# A minibinder against a Marinomonas GCN5-related N-acetyltransferase

The target is a GCN5-related N-acetyltransferase from Marinomonas.

Target sequence: MITWHCQAFSELANYTLYDLLKLRSDVFVVEQNCVFPDMDNLDTLPNTRHLFALQNNKVVAYVRLLAKGDCYPDHSSIGRVVVAQESRKDKLGHVLMTNAIKETLNLWPDSPIKIGAQSHLERFYQSHGFITVSEPYMEDGIEHYLMTRETEVSL

Starting binder: GLTEAEKRELRRIGQIIEIDDLADTPYYPETAEEREAFRAFLRIWARIRAEGTEADKDEIFRIIEEAQ

In silico complex, binder last:
């Protein structure tokens, strides 16, 4: 059974914190050969939220939610999106993004959302209401777009 | 549009990487074969993004899915 959790840094149990950081590090640092610091000091900010799914006591999906002003001056942000490979078959990425948007808008209802999206995932984010607002740029060896989503939730 | 060489490469990629791994979340190649296939996908994607059309992007994902 999969359970969903959204916690501030200070609410995370030590072993949960290690698991989510390991999943994040394993994906972005080890497997994708990214040479940027994954640990960017935004994880401990008081308004930051760590949204994650547990299955069999392991973190199987994760995203970081950042409040307006902490990453972008006029937008909240969703980032560090990861799903464990063994969990991808059940559309868990779509469930993760749906929950991330819902929680972000619940926390900061007046703040539109901005993300840096890998360009080949543009259509995935578009299906969740994001639109592309920049030219492509390179980050960590992978092409990205900036994308934004307005505050409208499902009617 | 996609060249015939790129179409053959996309079919090869589709035998190695699941479409959902490329379309729905950041992908985690675990083997050298998967890493090579992902790099090949990114190269074709970047060319089509720069030089192609939205229909060409659709075709990339269609070819990969059909090769599964």

Every structure and outcome here is a computed prediction, with nothing measured in a lab.

## The binder's helix 2 and the following loop

What does Asp21Trp do in helix 2? The mutant ranks about the same as the parent, the best design so far, and is not kept. Asp21 lies against target Arg88 and forms a salt bridge with it. Tryptophan gives up the charge but touches both Arg88 and target Gln85. Elsewhere, binder Glu34 gains a hydrogen bond to Gln85, while binder Glu30 comes near the like charge of target Glu86. These gains and losses may cancel.

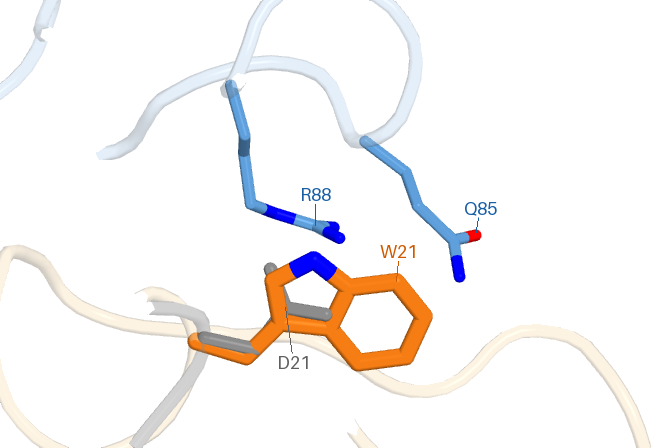
Asp21Trp beside target Gln85 and Arg88, with the old side chain gray, the new one orange and target residues blue. Throughout, dashed lines are the polar contacts of just the one model drawn; a bond that most other predictions lack is treated as absent in the text.

How does Glu30Gln fare in the loop? Predicted binding is stronger, and this mutant becomes the parent. Glu30 rests against target Gln85, whereas Gln30 meets target Asp26. The mutation keeps the side chain's size and removes its negative charge, which plausibly eases repulsion near acidic target residues.

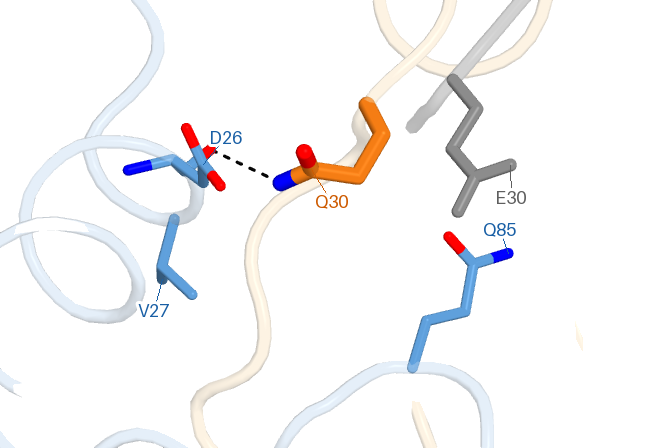
Glu30Gln with target Asp26, Val27 and Gln85.

## The binder's helices 3 and 4

What follows from Glu18Asp/Arg49Pro, in a loop and helix 3 respectively? Computed binding goes down sharply, and both mutations are dropped. Glu18 has no lasting target contact, but Arg49 lies against target Pro136 and Glu143 and pairs with the latter's charge. The mutant cannot be placed reliably on the target. Proline removes the charge and tends to break helices, making it the likelier cause, though neither mutation is tested alone.

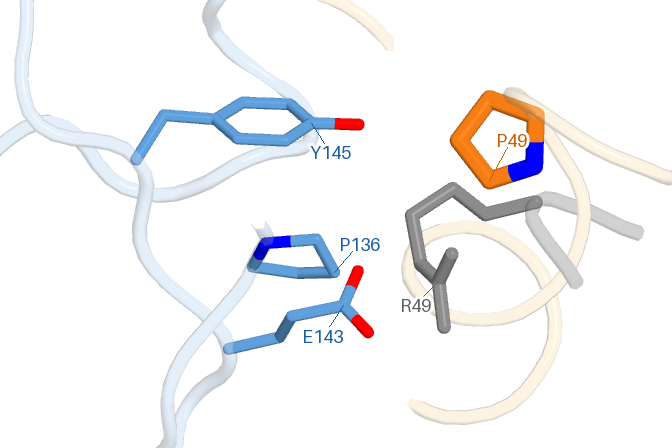
Arg49Pro laid onto the parent's pose, with target Pro136, Glu143 and Tyr145.

What is the effect of Asp58Gln in helix 4? The predicted effect is negative, so Asp58 stays. The aspartate forms a salt bridge with target Arg123, which neutral glutamine only grazes. Binder Glu54 also loses its bridge to that arginine, suggesting that the two acids hold it together.

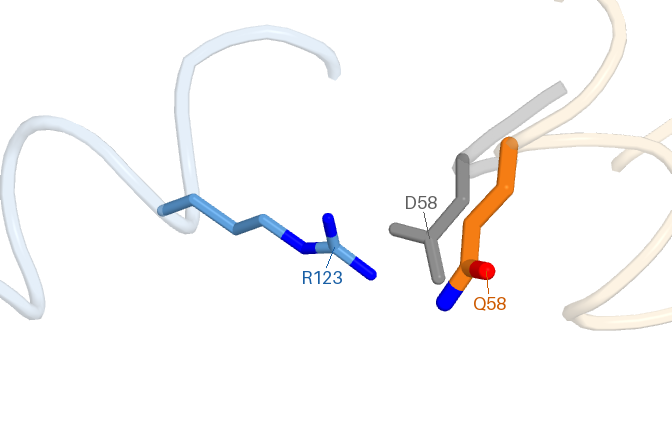
Asp58Gln with target Arg123.

Where does Phe38Ile, in helix 3, rank? It ranks far worse and is discarded. Phe38 sits against target His120, and a branched aliphatic side chain may be a poor substitute for a flat ring beside histidine. That is an inference from the parent, since the mutant's placement is uncertain.

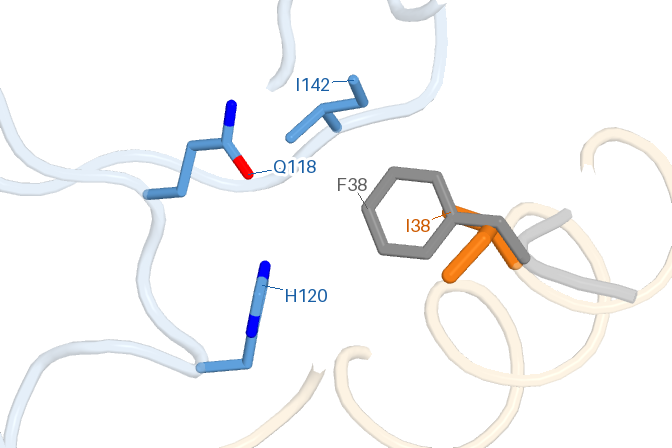
Phe38Ile with target Gln118, His120 and Ile142.

## The loop near target Arg88 and Lys91

What happens with Asp24Trp in the loop? Predicted binding is much weaker, and the parent stands. Asp24 forms a salt bridge with target Lys91 in the parent, while the mutant has no dependable bound arrangement. Lost charge pairing, added bulk or both could be responsible.

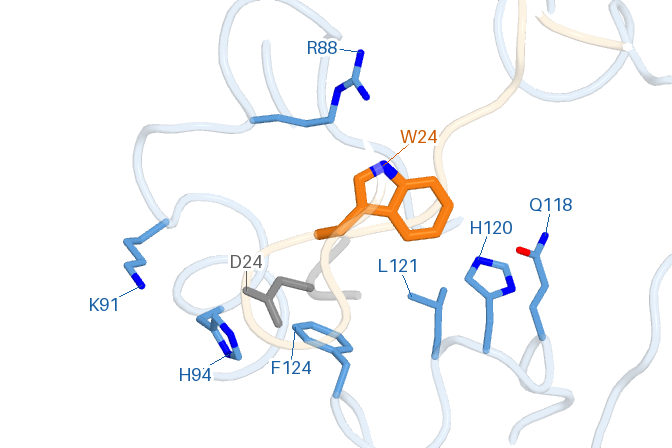
Asp24Trp with nearby target residues, including Lys91, His94 and Phe124.

How does the same loop respond to Thr25Gly/Tyr27Phe? Computed binding goes up, and both mutations are carried forward. Thr25 hydrogen-bonds to target Arg88, whereas Gly25 just brushes target Leu121 and Phe124. Tyr27 makes only glancing contact with target Gln85 and Arg88, but Phe27 settles against the arginine.

Binder Tyr28 also gains a backbone hydrogen bond with Arg88, and binder Asp24 gains packing and a hydrogen bond with target His94. Glycine's flexibility and the loss of the tyrosine hydroxyl may let the loop seat more closely, but the credit belongs to the pair.

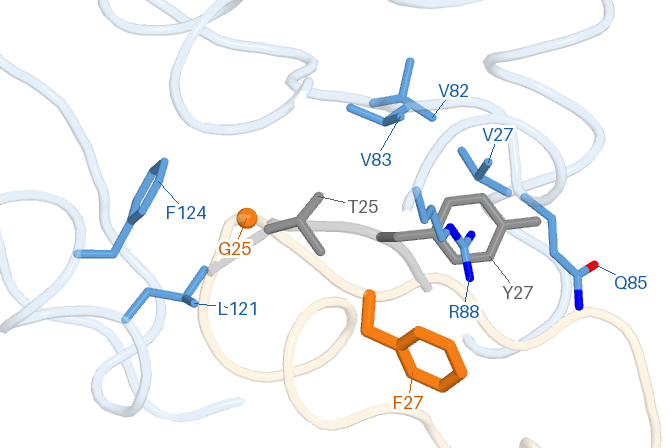
Thr25Gly/Tyr27Phe with target residues including Gln85, Arg88, Leu121 and Phe124.

## The helices facing target Arg123 and Glu143

What does Asp58Ile do in helix 4? It is expected to hurt badly and is not kept. Isoleucine cannot reproduce the aspartate's salt bridge to target Arg123, and no trustworthy pose emerges. As with glutamine, the missing charge is a likely cause; a greasy, branched side chain at this polar site may add to the cost.

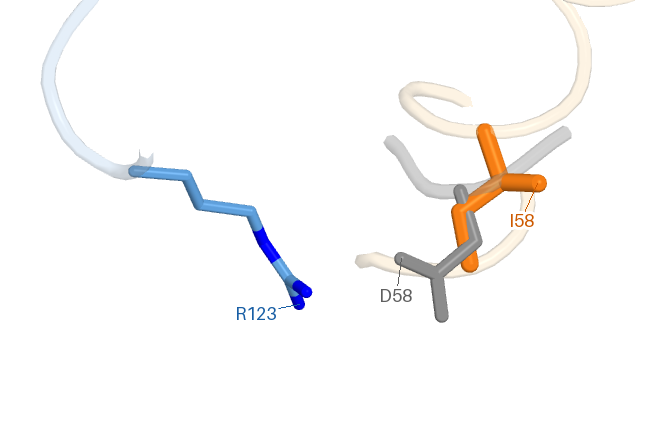
Asp58Ile with target Arg123.

What about Ala46Val in helix 3? The mutant ranks better and becomes the parent. Ala46 makes no consistent contact, while valine reaches target Glu143, the salt-bridge partner of binder Arg49. Its two extra methyl groups probably fill a small gap along the glutamate's carbon chain.

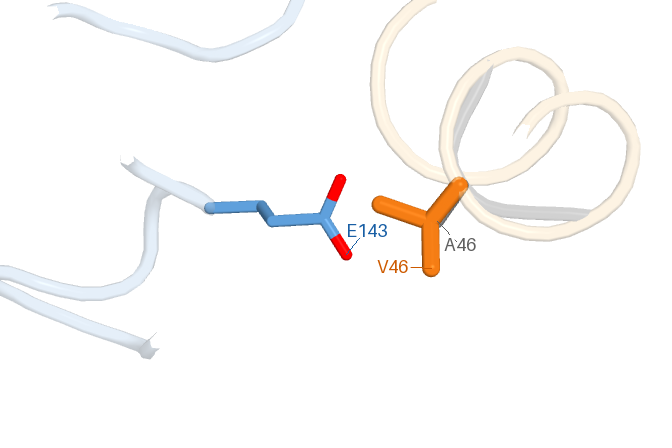
Ala46Val with target Glu143.

## The loop and the His120 patch of the target

How does Gln30Lys fare in the loop? Predicted binding is essentially unchanged, so Gln30 remains. In this parent the glutamine lies against target Gln85. Lysine instead forms a salt bridge with target Asp26, and binder Glu54 gains a backbone hydrogen bond with target Arg123. The new bridge may only repay the lost packing and the cost of shedding water.

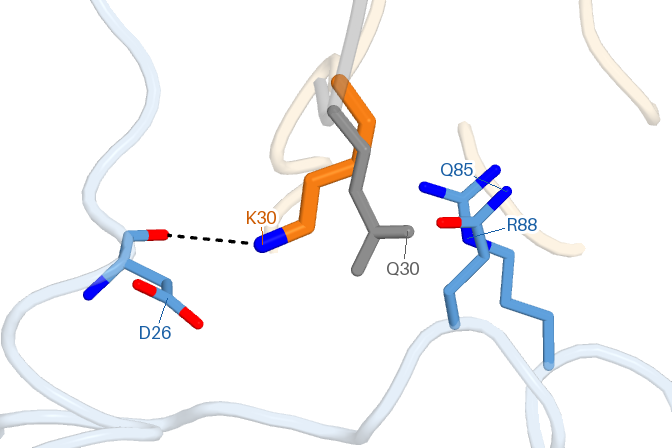
Gln30Lys with target Asp26, Gln85 and Arg88.

What comes of Pro26Leu, earlier in the loop? The predicted effect is strongly negative, and proline is retained. Pro26 nestles against target Val81 and Leu121. Leucine keeps Val81 but trades Leu121 for target Val83 and Gly93. The contacts alone do not explain so large a drop; proline's ring may hold the loop in a shape that fits.

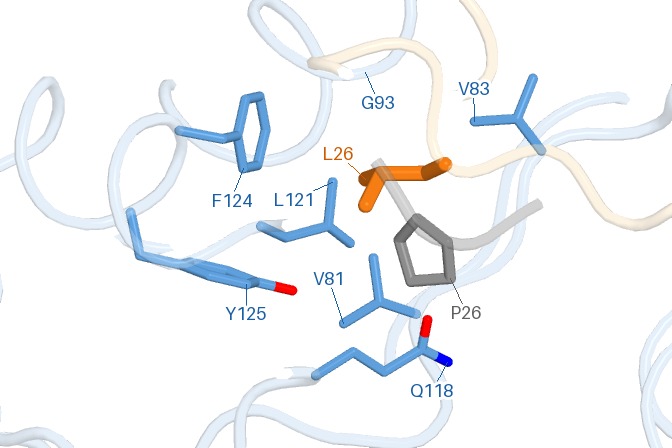
Pro26Leu with target residues including Val81, Val83, Gly93 and Leu121.

Where does Phe41Leu, in helix 3, rank? It ranks far worse and is set aside. Phe41 presses on target His120, while leucine has no persistent target contact. Binder Leu42 now meets His120 and binder Glu54 adds a backbone hydrogen bond with target Arg123, without making up the loss. Together with Phe38Ile, this suggests that His120 favors aromatic neighbors over smaller aliphatic ones.

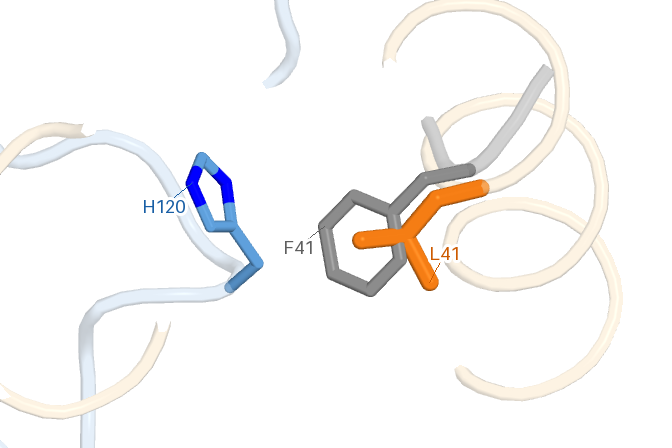
Phe41Leu with target His120.

## The charged and polar positions

What happens with Glu54Arg in helix 4? Computed binding goes down steeply, and Glu54 stays. Its salt bridge to target Arg123 is replaced by one to target Glu122, and the binder shifts. Binder Gln30 gains a backbone hydrogen bond with target Gln85, and binder Arg35 and Arg39 reach target Val30. However, binder Val46 leaves target Glu143, and binder Asp58 loses its bridge to Arg123. Repulsion between the arginines may push the binder into this less favorable position.

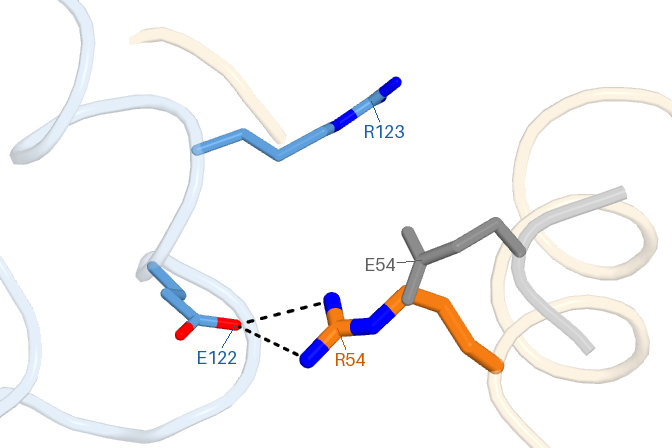
Glu54Arg with target Glu122 and Arg123.

What follows from Asp21Glu/Glu54Asn, in helices 2 and 4? Predicted binding is far weaker, and neither mutation is kept. Glu21 preserves the packing and salt bridge with target Arg88 and also touches target Gln85, while Asn54 loses the bridge to target Arg123 and finds no regular partner.

Binder Glu18 now pairs with Arg88 too, but binder Phe27 loses its packing there, Tyr28 its backbone hydrogen bond, and Gln30 its contact with Gln85. Either the disturbed loop or the missing acid could explain the drop, and this mutant cannot separate them.

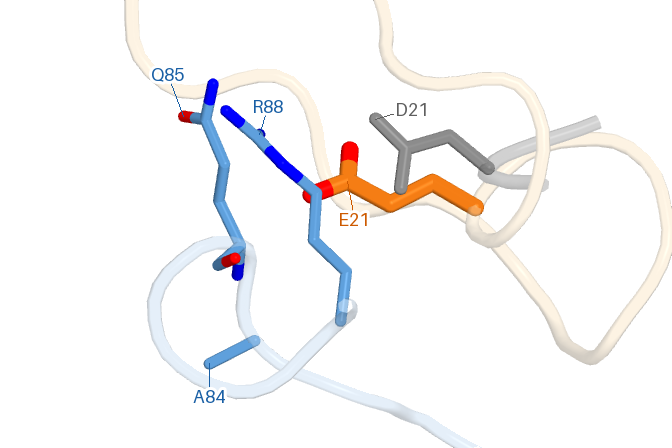
Asp21Glu with target Ala84, Gln85 and Arg88.

What is the effect of Asp58Ala in helix 4? It is expected to hurt, so the parent is unchanged. The salt bridge to target Arg123 disappears, and alanine makes no stable contact in its place. Polar, branched and small replacements all rank below their parents, which points to the negative charge as the feature that matters.

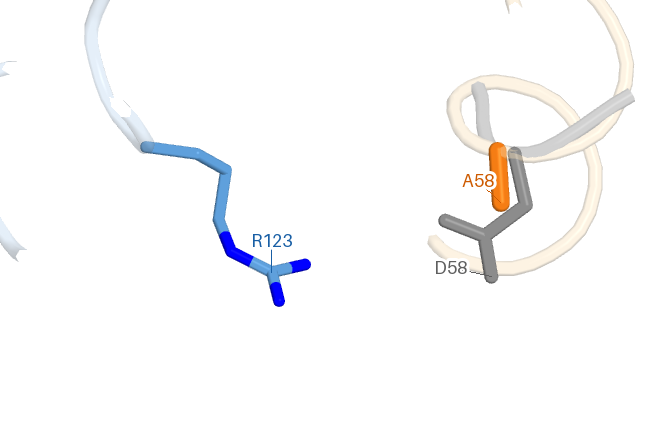
Asp58Ala with target Arg123.

How does Arg39Tyr fare in helix 3? The predicted effect is neutral, and Arg39 is retained. Neither side chain holds a contact with the target, which probably explains why exchanging a positive charge for an aromatic ring matters so little.

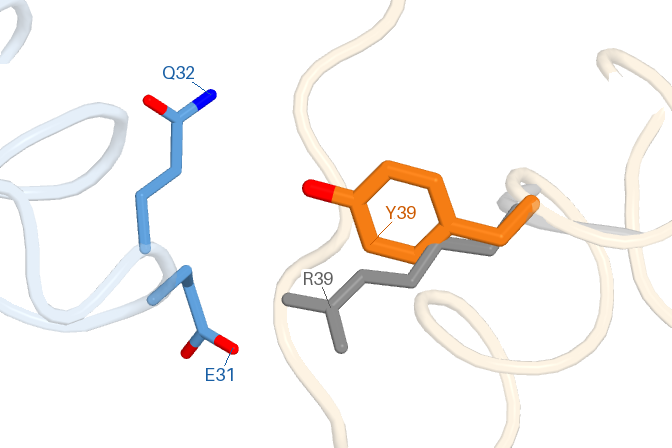
Arg39Tyr with target Glu31 and Gln32.

What does Gln30Arg do in the loop? Computed binding stays about level, and the mutation is not adopted. Arginine rests against target Gln85 as glutamine does, and binder Glu54 gains a backbone hydrogen bond with target Arg123. Glutamine, lysine and arginine rank alike, so the earlier gain at position 30 seems to come from removing the acid.

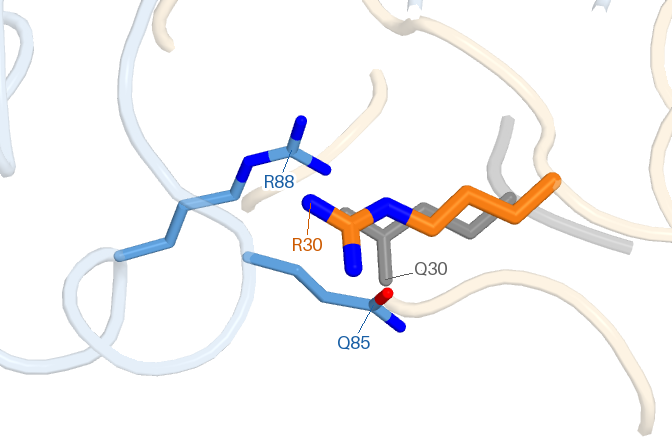
Gln30Arg with target Gln85 and Arg88.

## The whole interface

The best design carries Thr25Gly/Tyr27Phe/Glu30Gln/Ala46Val. It ranks far better than the starting binder, and its interface is predicted with confidence.

Final binder: GLTEAEKRELRRIGQIIEIDDLADGPFYPQTAEEREAFRAFLRIWVRIRAEGTEADKDEIFRIIEEAQ

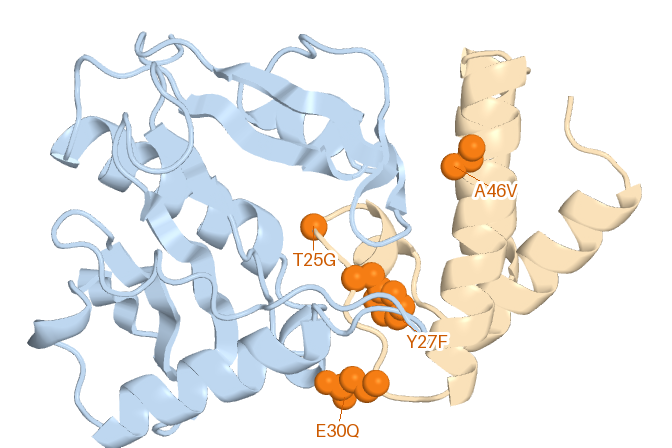
The final complex, with the target pale blue, the binder pale orange and side chains that differ from the start as orange spheres.

In binder helix 3, the predictions favor aromatic rings at 38 and 41 against target His120, and a modest hydrophobic side chain, valine, at 46 against target Glu143. Binder Arg49 pairs with Glu143, though it is changed only in a double mutant. Binder Leu42 meets target Ile142, and binder Trp45 meets target Ser119 and His120, but neither is tested. In helix 4, the predictions favor acids at both 54 and 58, facing target Arg123.

In the binder's loop, they favor Asp24 beside target His94, Pro26 against target Val81 and Leu121, and Gly25 together with Phe27, whose ring lies on target Arg88. Position 30 accepts a neutral polar or positive side chain. Binder Asp20 and Asp21 pair with target Lys91 and Arg88, although the first is untested and the second can give way to tryptophan.

The predictions argue against removing or reversing the helix 4 charges, replacing the helix 3 phenylalanines with aliphatic residues, or placing tryptophan at 24, leucine at 26 or glutamate at 30. Proline within helix 3 is probably best avoided as well.